Reshaping a minibinder against a Flavobacterium endo-arabinase

The starting design is a helical minibinder of 78 residues, and it has no reliably predicted way of sitting on its target, an endo-arabinase from Flavobacterium. All structures and binding outcomes here are computer predictions rather than measurements.

Target sequence: MKLKLVLYLIPSLILLSCNSKTDDAQAIKSLLEKESSSWRLGDSKTHAACWHIQPYSKILISTVDGKTLDIPAENIIKPIANSSGGTSINTNYKMSIHDDNAWVSHDEVSIAKDGKKTFSHEIRLLEKINGDWKLVGQSIHAYK

Starting binder sequence: NKKLEKAAKELLKEAKKTDMLKKLKKPIKKLLKEAKKIDGPDELAKARDQLLRDASKVEGVDKRMLFAIIFSVFDAAQ

Predicted structure:
């Protein structure tokens, strides 16, 4: 009885220790894709739920012509009356995940409804809050 | 309303420099004309929200950048 119980517990402990970062990376990728698509569909409720605005939240945008825009973070979650439409393609995800904090770099191609493309490098800052990953900051660097 | 005039003039300046705001030039010019006649505590926020609604209908632009410019200009005008 004692030996069987010990053998059962050892595999369970190994499983708990092995899967946290891989599951987090996929959850973060899914969150970022949901935030991007909900914005373009005009689903303001879903889009806002991807964010958790903190006192230190920052949203910065660098435009192609070299302007830096500092967006009041609470404005990202305001309803938008109409959808923008279009699509995006995100590539080259790289993630640094430590406990309940993460930052992500990726590239984005934004494709408007008429097919016009814009390109950016992106930094996304995330925290895990009550078991769910949320955006707390973003930096967008348009380059063409 | 002087704050609203400031915001509208800055947006017109940006519309001359960048294709992103060209399709909003007519609404922005209208806003500048109305700003000279309007007074009240909420007129800046109301005008911003209307311009965001107009901007949401524009095709062929990066909406994230377009909205960011509008927010930035109105925030600076407060």
């Amino acid at each position: 009885m004692k030996l069987k119980l010990v053998l059962y517990l050892i595999p369970s402990l190994i499983l708990l220790s092995c899967n946290s970062k891989t599951d987090d990376a996929q959850a973060i990728k899914s969150l970022l894709e949901k935030e991007s698509s909900s914005w373009r569909l005009g689903d303001s409720k879903t889009h806002a739920a991807c964010w958790h605005i903190q006192p230190y939240s920052k949203i910065l945008i660098s435009t192609v012509d070299g302007k830096t825009l500092d967006i009041p973070a609470e404005n990202i979650i305001k309803p938008i009356a109409n959808s923008s439409g279009g699509t995006s393609i995100n590539t080259n995800y790289k993630m640094s995940i430590h406990d309940d904090n993460a930052w992500v770099s990726h590239d984005e191609v934004s494709i408007a409804k008429d097919g016009k493309k814009t390109f950016s490098h992106e930094i996304r800052l995330l925290e895990k809050i009550n078991g769910d990953w949320k955006l707390v900051g973003q930096s967008i660097h348009a380059y063409k | 309303n002087k704050k609203l005039e400031k915001a509208a003039k800055e947006l017109l300046k940006e519309a001359k420099k960048t294709d992103m705001l060209k399709k909003l030039k007519k609404p922005i010019k209208k806003l500048l004309k109305e700003a000279k006649k309007i007074d009240g505590p909420d007129e800046l926020a109301k005008a911003r929200d209307q311009l965001l609604r107009d901007a949401s209908k524009v095709e062929g632009v990066d909406k994230r950048m377009l909205f960011a410019i509008i927010f930035s200009v109105f925030d600076a005008a407060q």

Each variant is compared with the reference, meaning the best design so far, which at first is the starting design. Swaps always refer to binder residues.

The first variant, G60D/K63H, has weaker predicted binding. It puts an acid in place of a loop glycine and a histidine in place of a lysine in helix 4. Glycine allows backbone turns that other residues find awkward, but with no dependable pose and two swaps made together, neither can be singled out.

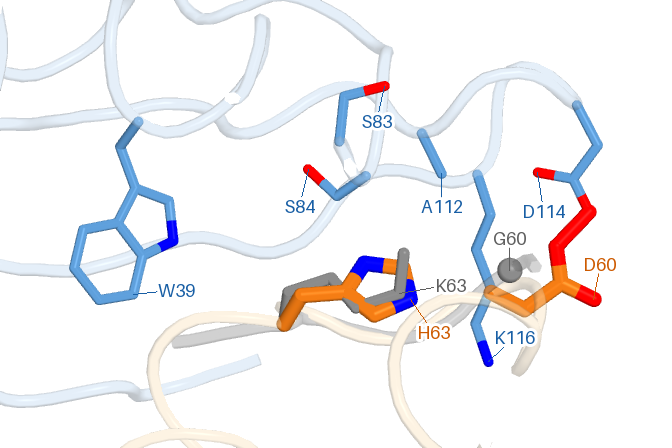
G60D/K63H, with old side chains in gray, new ones in orange, and target residues including W39, S84 and D114 in blue. The close-ups each come from a single predicted structure, whose polar contacts are dashed; the text goes by what most predictions agree on, which may be fewer bonds.

R64T weakens predicted binding. A long, positive side chain in helix 4 becomes a short, neutral one. The binder's placement is uncertain before and after, so no particular contact can explain the loss.

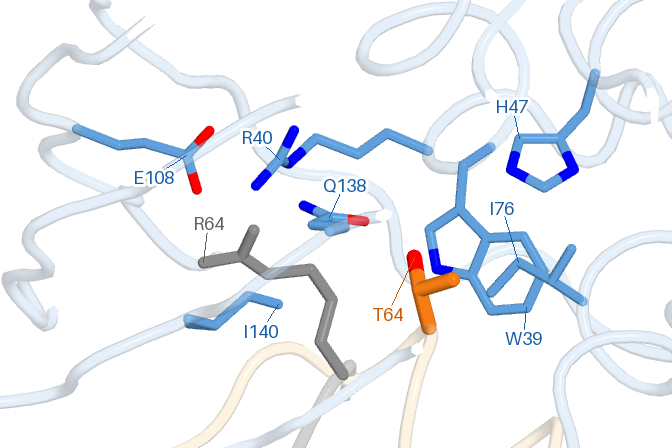
R64T, with target residues including W39, R40, E108 and I140.

With R53K, predicted binding is about the same, and the swap is not kept. This conservative change in helix 3 preserves the positive charge, and the pose remains unsettled.

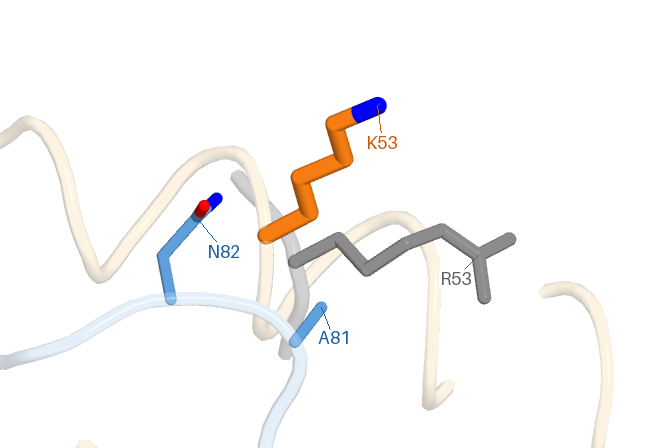
R53K, with target A81 and N82.

R64Y leaves predicted binding essentially unchanged, so the starting design remains the reference. In this background the large aromatic residue is tolerated better than threonine, although it brings no trustworthy pose to show why.

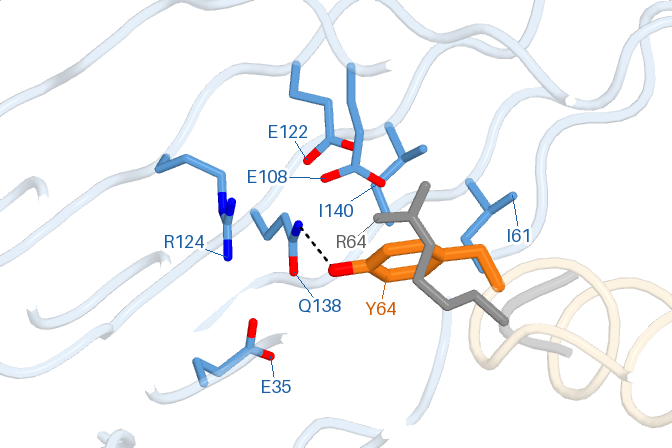
R64Y, with target residues including I61, E108, E122 and I140.

Predicted binding is weaker with A68V. Valine is bulkier than alanine and branches close to the backbone, which suits a helix less well. Either property could matter in helix 4, but the contacts are too uncertain to tell.

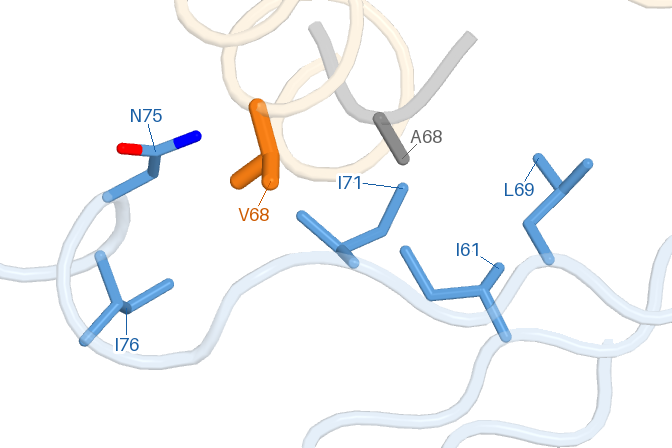
A68V, with target I61, L69, I71, N75 and I76.

The S72F variant gives weaker predicted binding. A small polar side chain in helix 4 becomes a large hydrophobic ring, yet the binder still finds no definite seat. Adding nonpolar area does not by itself create an interface.

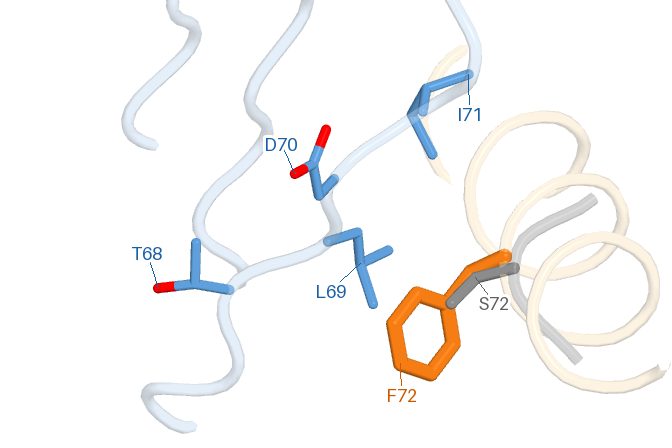
S72F, with target T68, L69, D70 and I71.

G60Q makes predicted binding weaker. Both variants that replace this loop glycine have now lost ground, which suggests that its flexibility or small size is useful, though there is no reliable pose to confirm it.

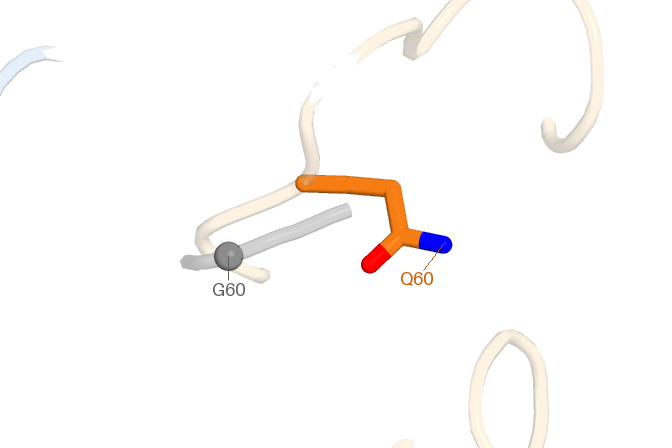
G60Q, with the old binder laid onto the new pose and no target residue near enough to draw.

With R64H, predicted binding is weaker. Histidine offers a smaller, more polar ring than tyrosine and usually lacks arginine's charge. The placement is again unresolved, leaving the cause open, and the reference is still the starting design.

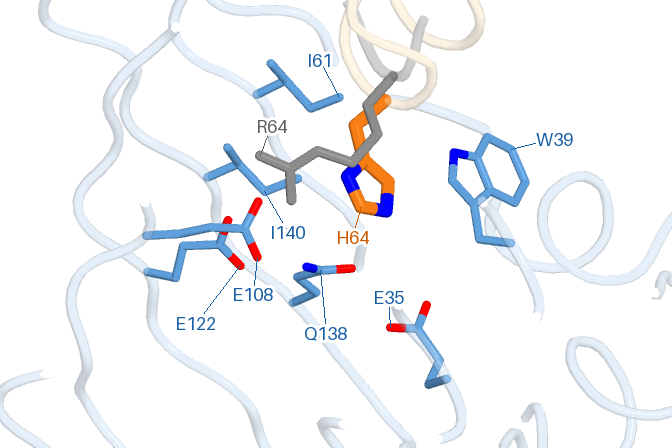
R64H, with target residues including W39, E108, E122 and I140.

K63Y/F67W gives stronger predicted binding and becomes the reference. Where the old lysine and phenylalanine had no assignable partners, the new residues have a defined place. Binder Y63 rests against target W39 and S84, while binder W67 nestles among target W39, I71, N75 and I76.

The two positions lie about a turn apart in helix 4, so their rings project from the same face. A target patch built around a tryptophan and isoleucines plausibly suits broad aromatic side chains, which can cover its nonpolar surface while their polar groups tolerate the neighboring serine and asparagine. The swaps arrive together, so the gain belongs to the pair.

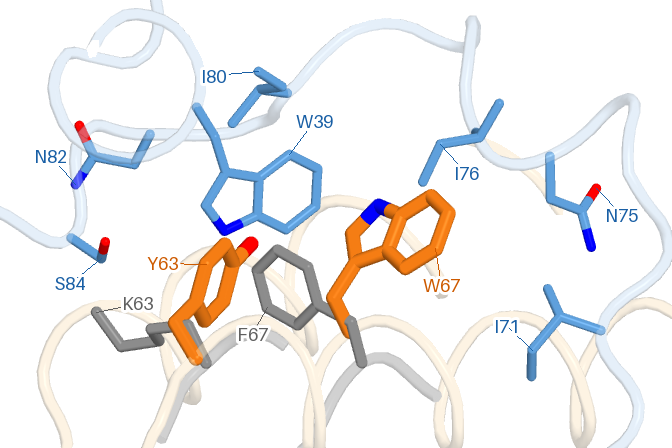
K63Y/F67W, with target residues including W39, I71, N75, I76 and S84.

T18S strengthens predicted binding and is carried forward. In this binder loop, threonine only grazes target D65, whereas serine forms a hydrogen bond with it. Shedding the methyl group may let the hydroxyl turn toward the acid more easily. Elsewhere, binder R64 gains a hydrogen bond to target S120 and binder M65 settles against target A142, so a small change in overall fit may also contribute.

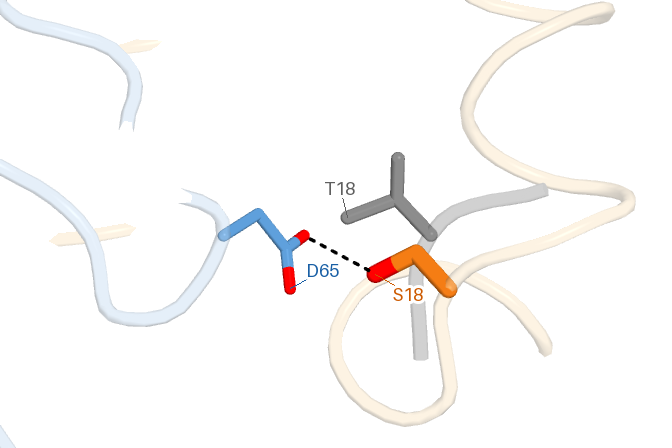
T18S, with target D65.

F71Y makes no appreciable difference to predicted binding and is not kept. Either ring at this helix 4 position lies against target N75 and K78. The added hydroxyl finds no hydrogen bond, suggesting that the ring common to both residues does the work.

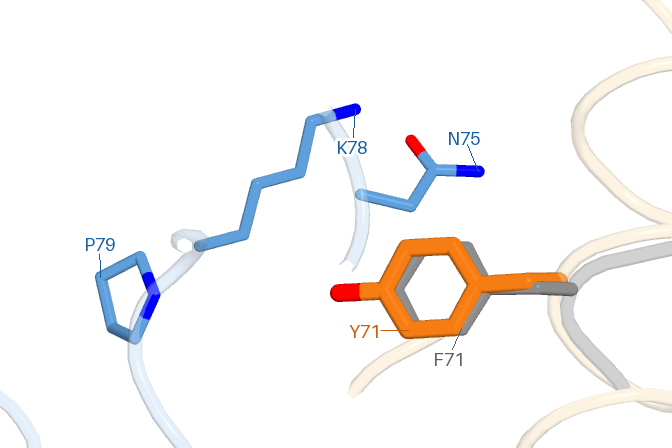
F71Y, with target N75, K78 and P79.

Predicted binding is far weaker with Y63D, and the tyrosine stays. Aspartate still touches target W39 and S84 and even adds a hydrogen bond to S84. The backbone of binder G60 gains one to target D114, and binder D62 is no longer close to the like-charged target E108, although binder M65 loses its contact with target A142.

Much of that sounds favorable, so the contacts alone do not explain the drop. A likely reason is that a small acid cannot cover a tryptophan as an aromatic ring does, and removing water from its charge is costly.

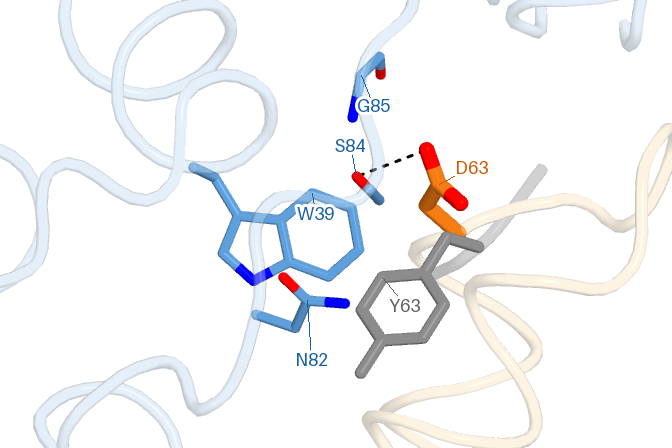
Y63D, with target W39, N82, S84 and G85.

R64T, now made on the reference carrying T18S/K63Y/F67W, gives far stronger predicted binding and is kept. The arginine lay against target W39 and I140, formed salt bridges with target E108 and E122, and hydrogen-bonded to target S120, but it also sat near the positive target R40. Threonine exchanges all this for a hydrogen bond to target W39. The binder's G60 backbone gains a hydrogen bond to target D114, while binder S18 loses its bond to target D65, and binder M65 and I69 come away from target A142 and L69, respectively.

The same swap weakened predicted binding in the starting design, so its value depends on the surrounding sequence. One reading is that once the aromatic pair anchors helix 4, a short residue between them fits beside target W39 without crowding or repulsion from target R40. Before that anchor exists, threonine may have no such site to occupy.

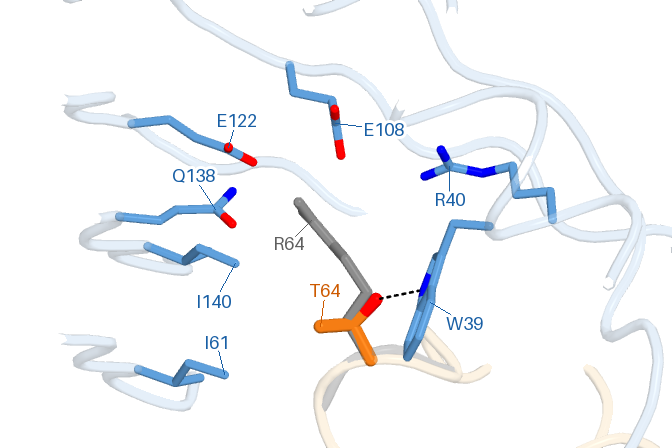
R64T, with target residues including W39, R40, E108, E122 and I140.

With E14L, predicted binding holds about level, and the reference keeps its glutamate. This helix 1 residue forms a salt bridge with target K67, which leucine merely brushes. Meanwhile the hydrogen bond from binder S18 to target D65 returns. The changes may offset each other, or both may matter little in this pose.

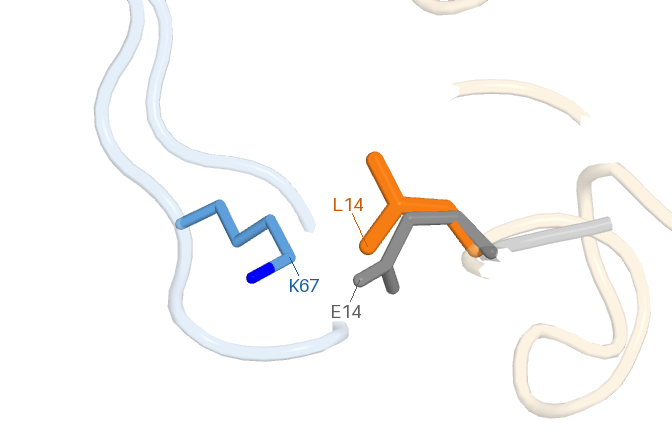
E14L, with target K67.

R53E/E59H leads to weaker predicted binding and is set aside. In helix 3, binder R53 lies along target A81 and N82, which the shorter glutamate hardly reaches. In the following loop, binder E59 presses against target D114 despite their shared negative charge, and histidine removes that repulsion along with most of the contact. Lost packing may outweigh the electrostatic relief, but the two swaps cannot be judged separately.

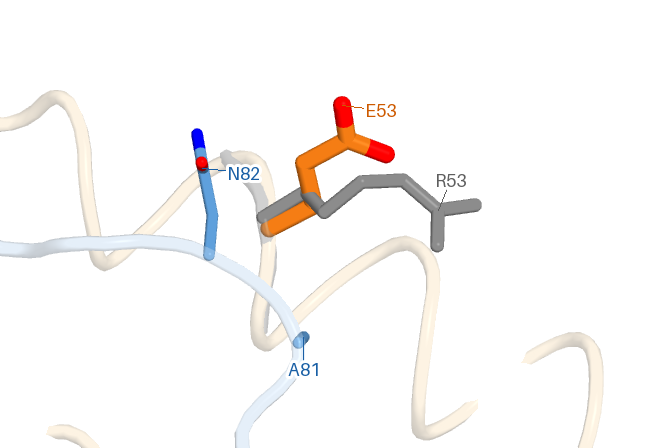
R53E, with target A81 and N82.

W67Y makes predicted binding much weaker, so tryptophan is retained. Tyrosine keeps the contact with target W39 but gives up target I71, N75 and I76. Helix 3 loosens too: binder R53 leaves target A81, and binder S56 loses its hydrogen bond to target N82 and its packing against target S84. Binder I69 regains target L69, evidently without making up the difference. This single swap suggests that tryptophan's fused rings span the patch and steady the wider interface in a way a single ring cannot.

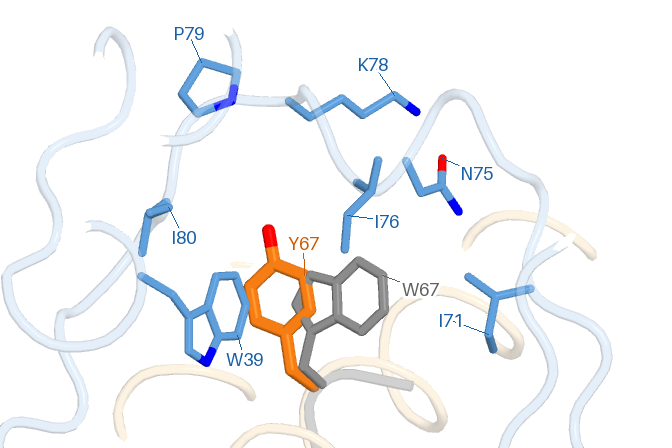
W67Y, with target residues including W39, I71, N75 and I76.

For R48E/E59M, predicted binding is far weaker, and neither swap is kept. In the reference, binder R48 in helix 3 is near target K78, and binder E59 touches target D114, both pairings of like charge. Removing them looks helpful on paper, yet the variant no longer has a credible pose, so there are no new contacts to explain the result. Both variants that replace E59 fare worse, which hints at a useful role for it, but each carries another swap.

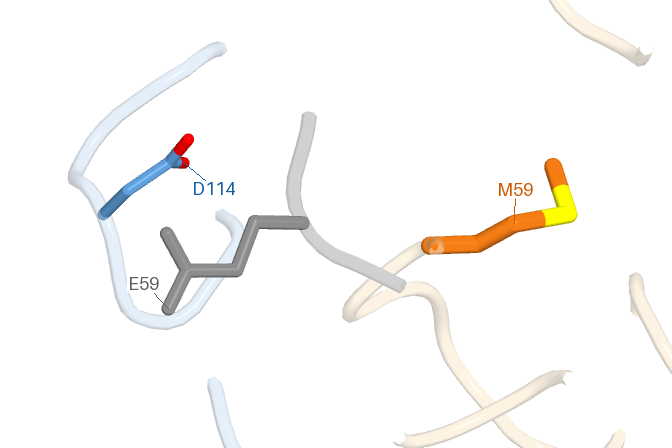
E59M, with the variant laid onto the earlier design's pose beside target D114.

The best design overall carries T18S/K63Y/R64T/F67W. Its predicted binding is far stronger than that of the starting design, and its interface is modelled with confidence.

Final binder sequence: NKKLEKAAKELLKEAKKSDMLKKLKKPIKKLLKEAKKIDGPDELAKARDQLLRDASKVEGVDYTMLWAIIFSVFDAAQ

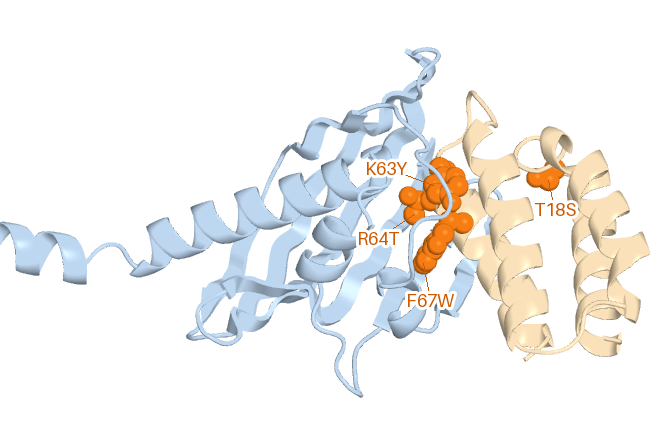
The whole final complex, with the target in pale blue, the binder in pale orange, and side chains that differ from the start as orange spheres.

Against this target, the predictions favor a helix that presents an aromatic face to the patch around target W39, I71, N75 and I76. On the binder, that means tryptophan at 67 to span the patch, tyrosine at 63 against target W39 and S84, and, with those in place, a small hydrogen-bonding threonine at 64. Along the same helix, binder M65 covers target I61 and T63, the small binder A68 meets target I71, and binder D75 hydrogen-bonds to target N75. Binder position 71 accepts either phenylalanine or tyrosine.

Around this core, binder R53 and S56 engage the target loop from A81 to S84, and the backbone of binder G60 reaches target D114. Serine is favored over threonine at binder position 18 in the background where they are compared, although its hydrogen bond does not persist, and the salt bridge from binder E14 appears dispensable.

The predictions argue against a smaller ring at binder position 67, an acid at 63, or arginine at 64 once the aromatic pair is seated. With less certainty, because the evidence comes from designs without a settled pose, they also disfavor replacing binder G60 or adding bulk at 68 and 72. Nor do they reward the paired swaps that remove like charges at the rim, so a binder is expected to do better by preserving its packing there and its close fit around target W39.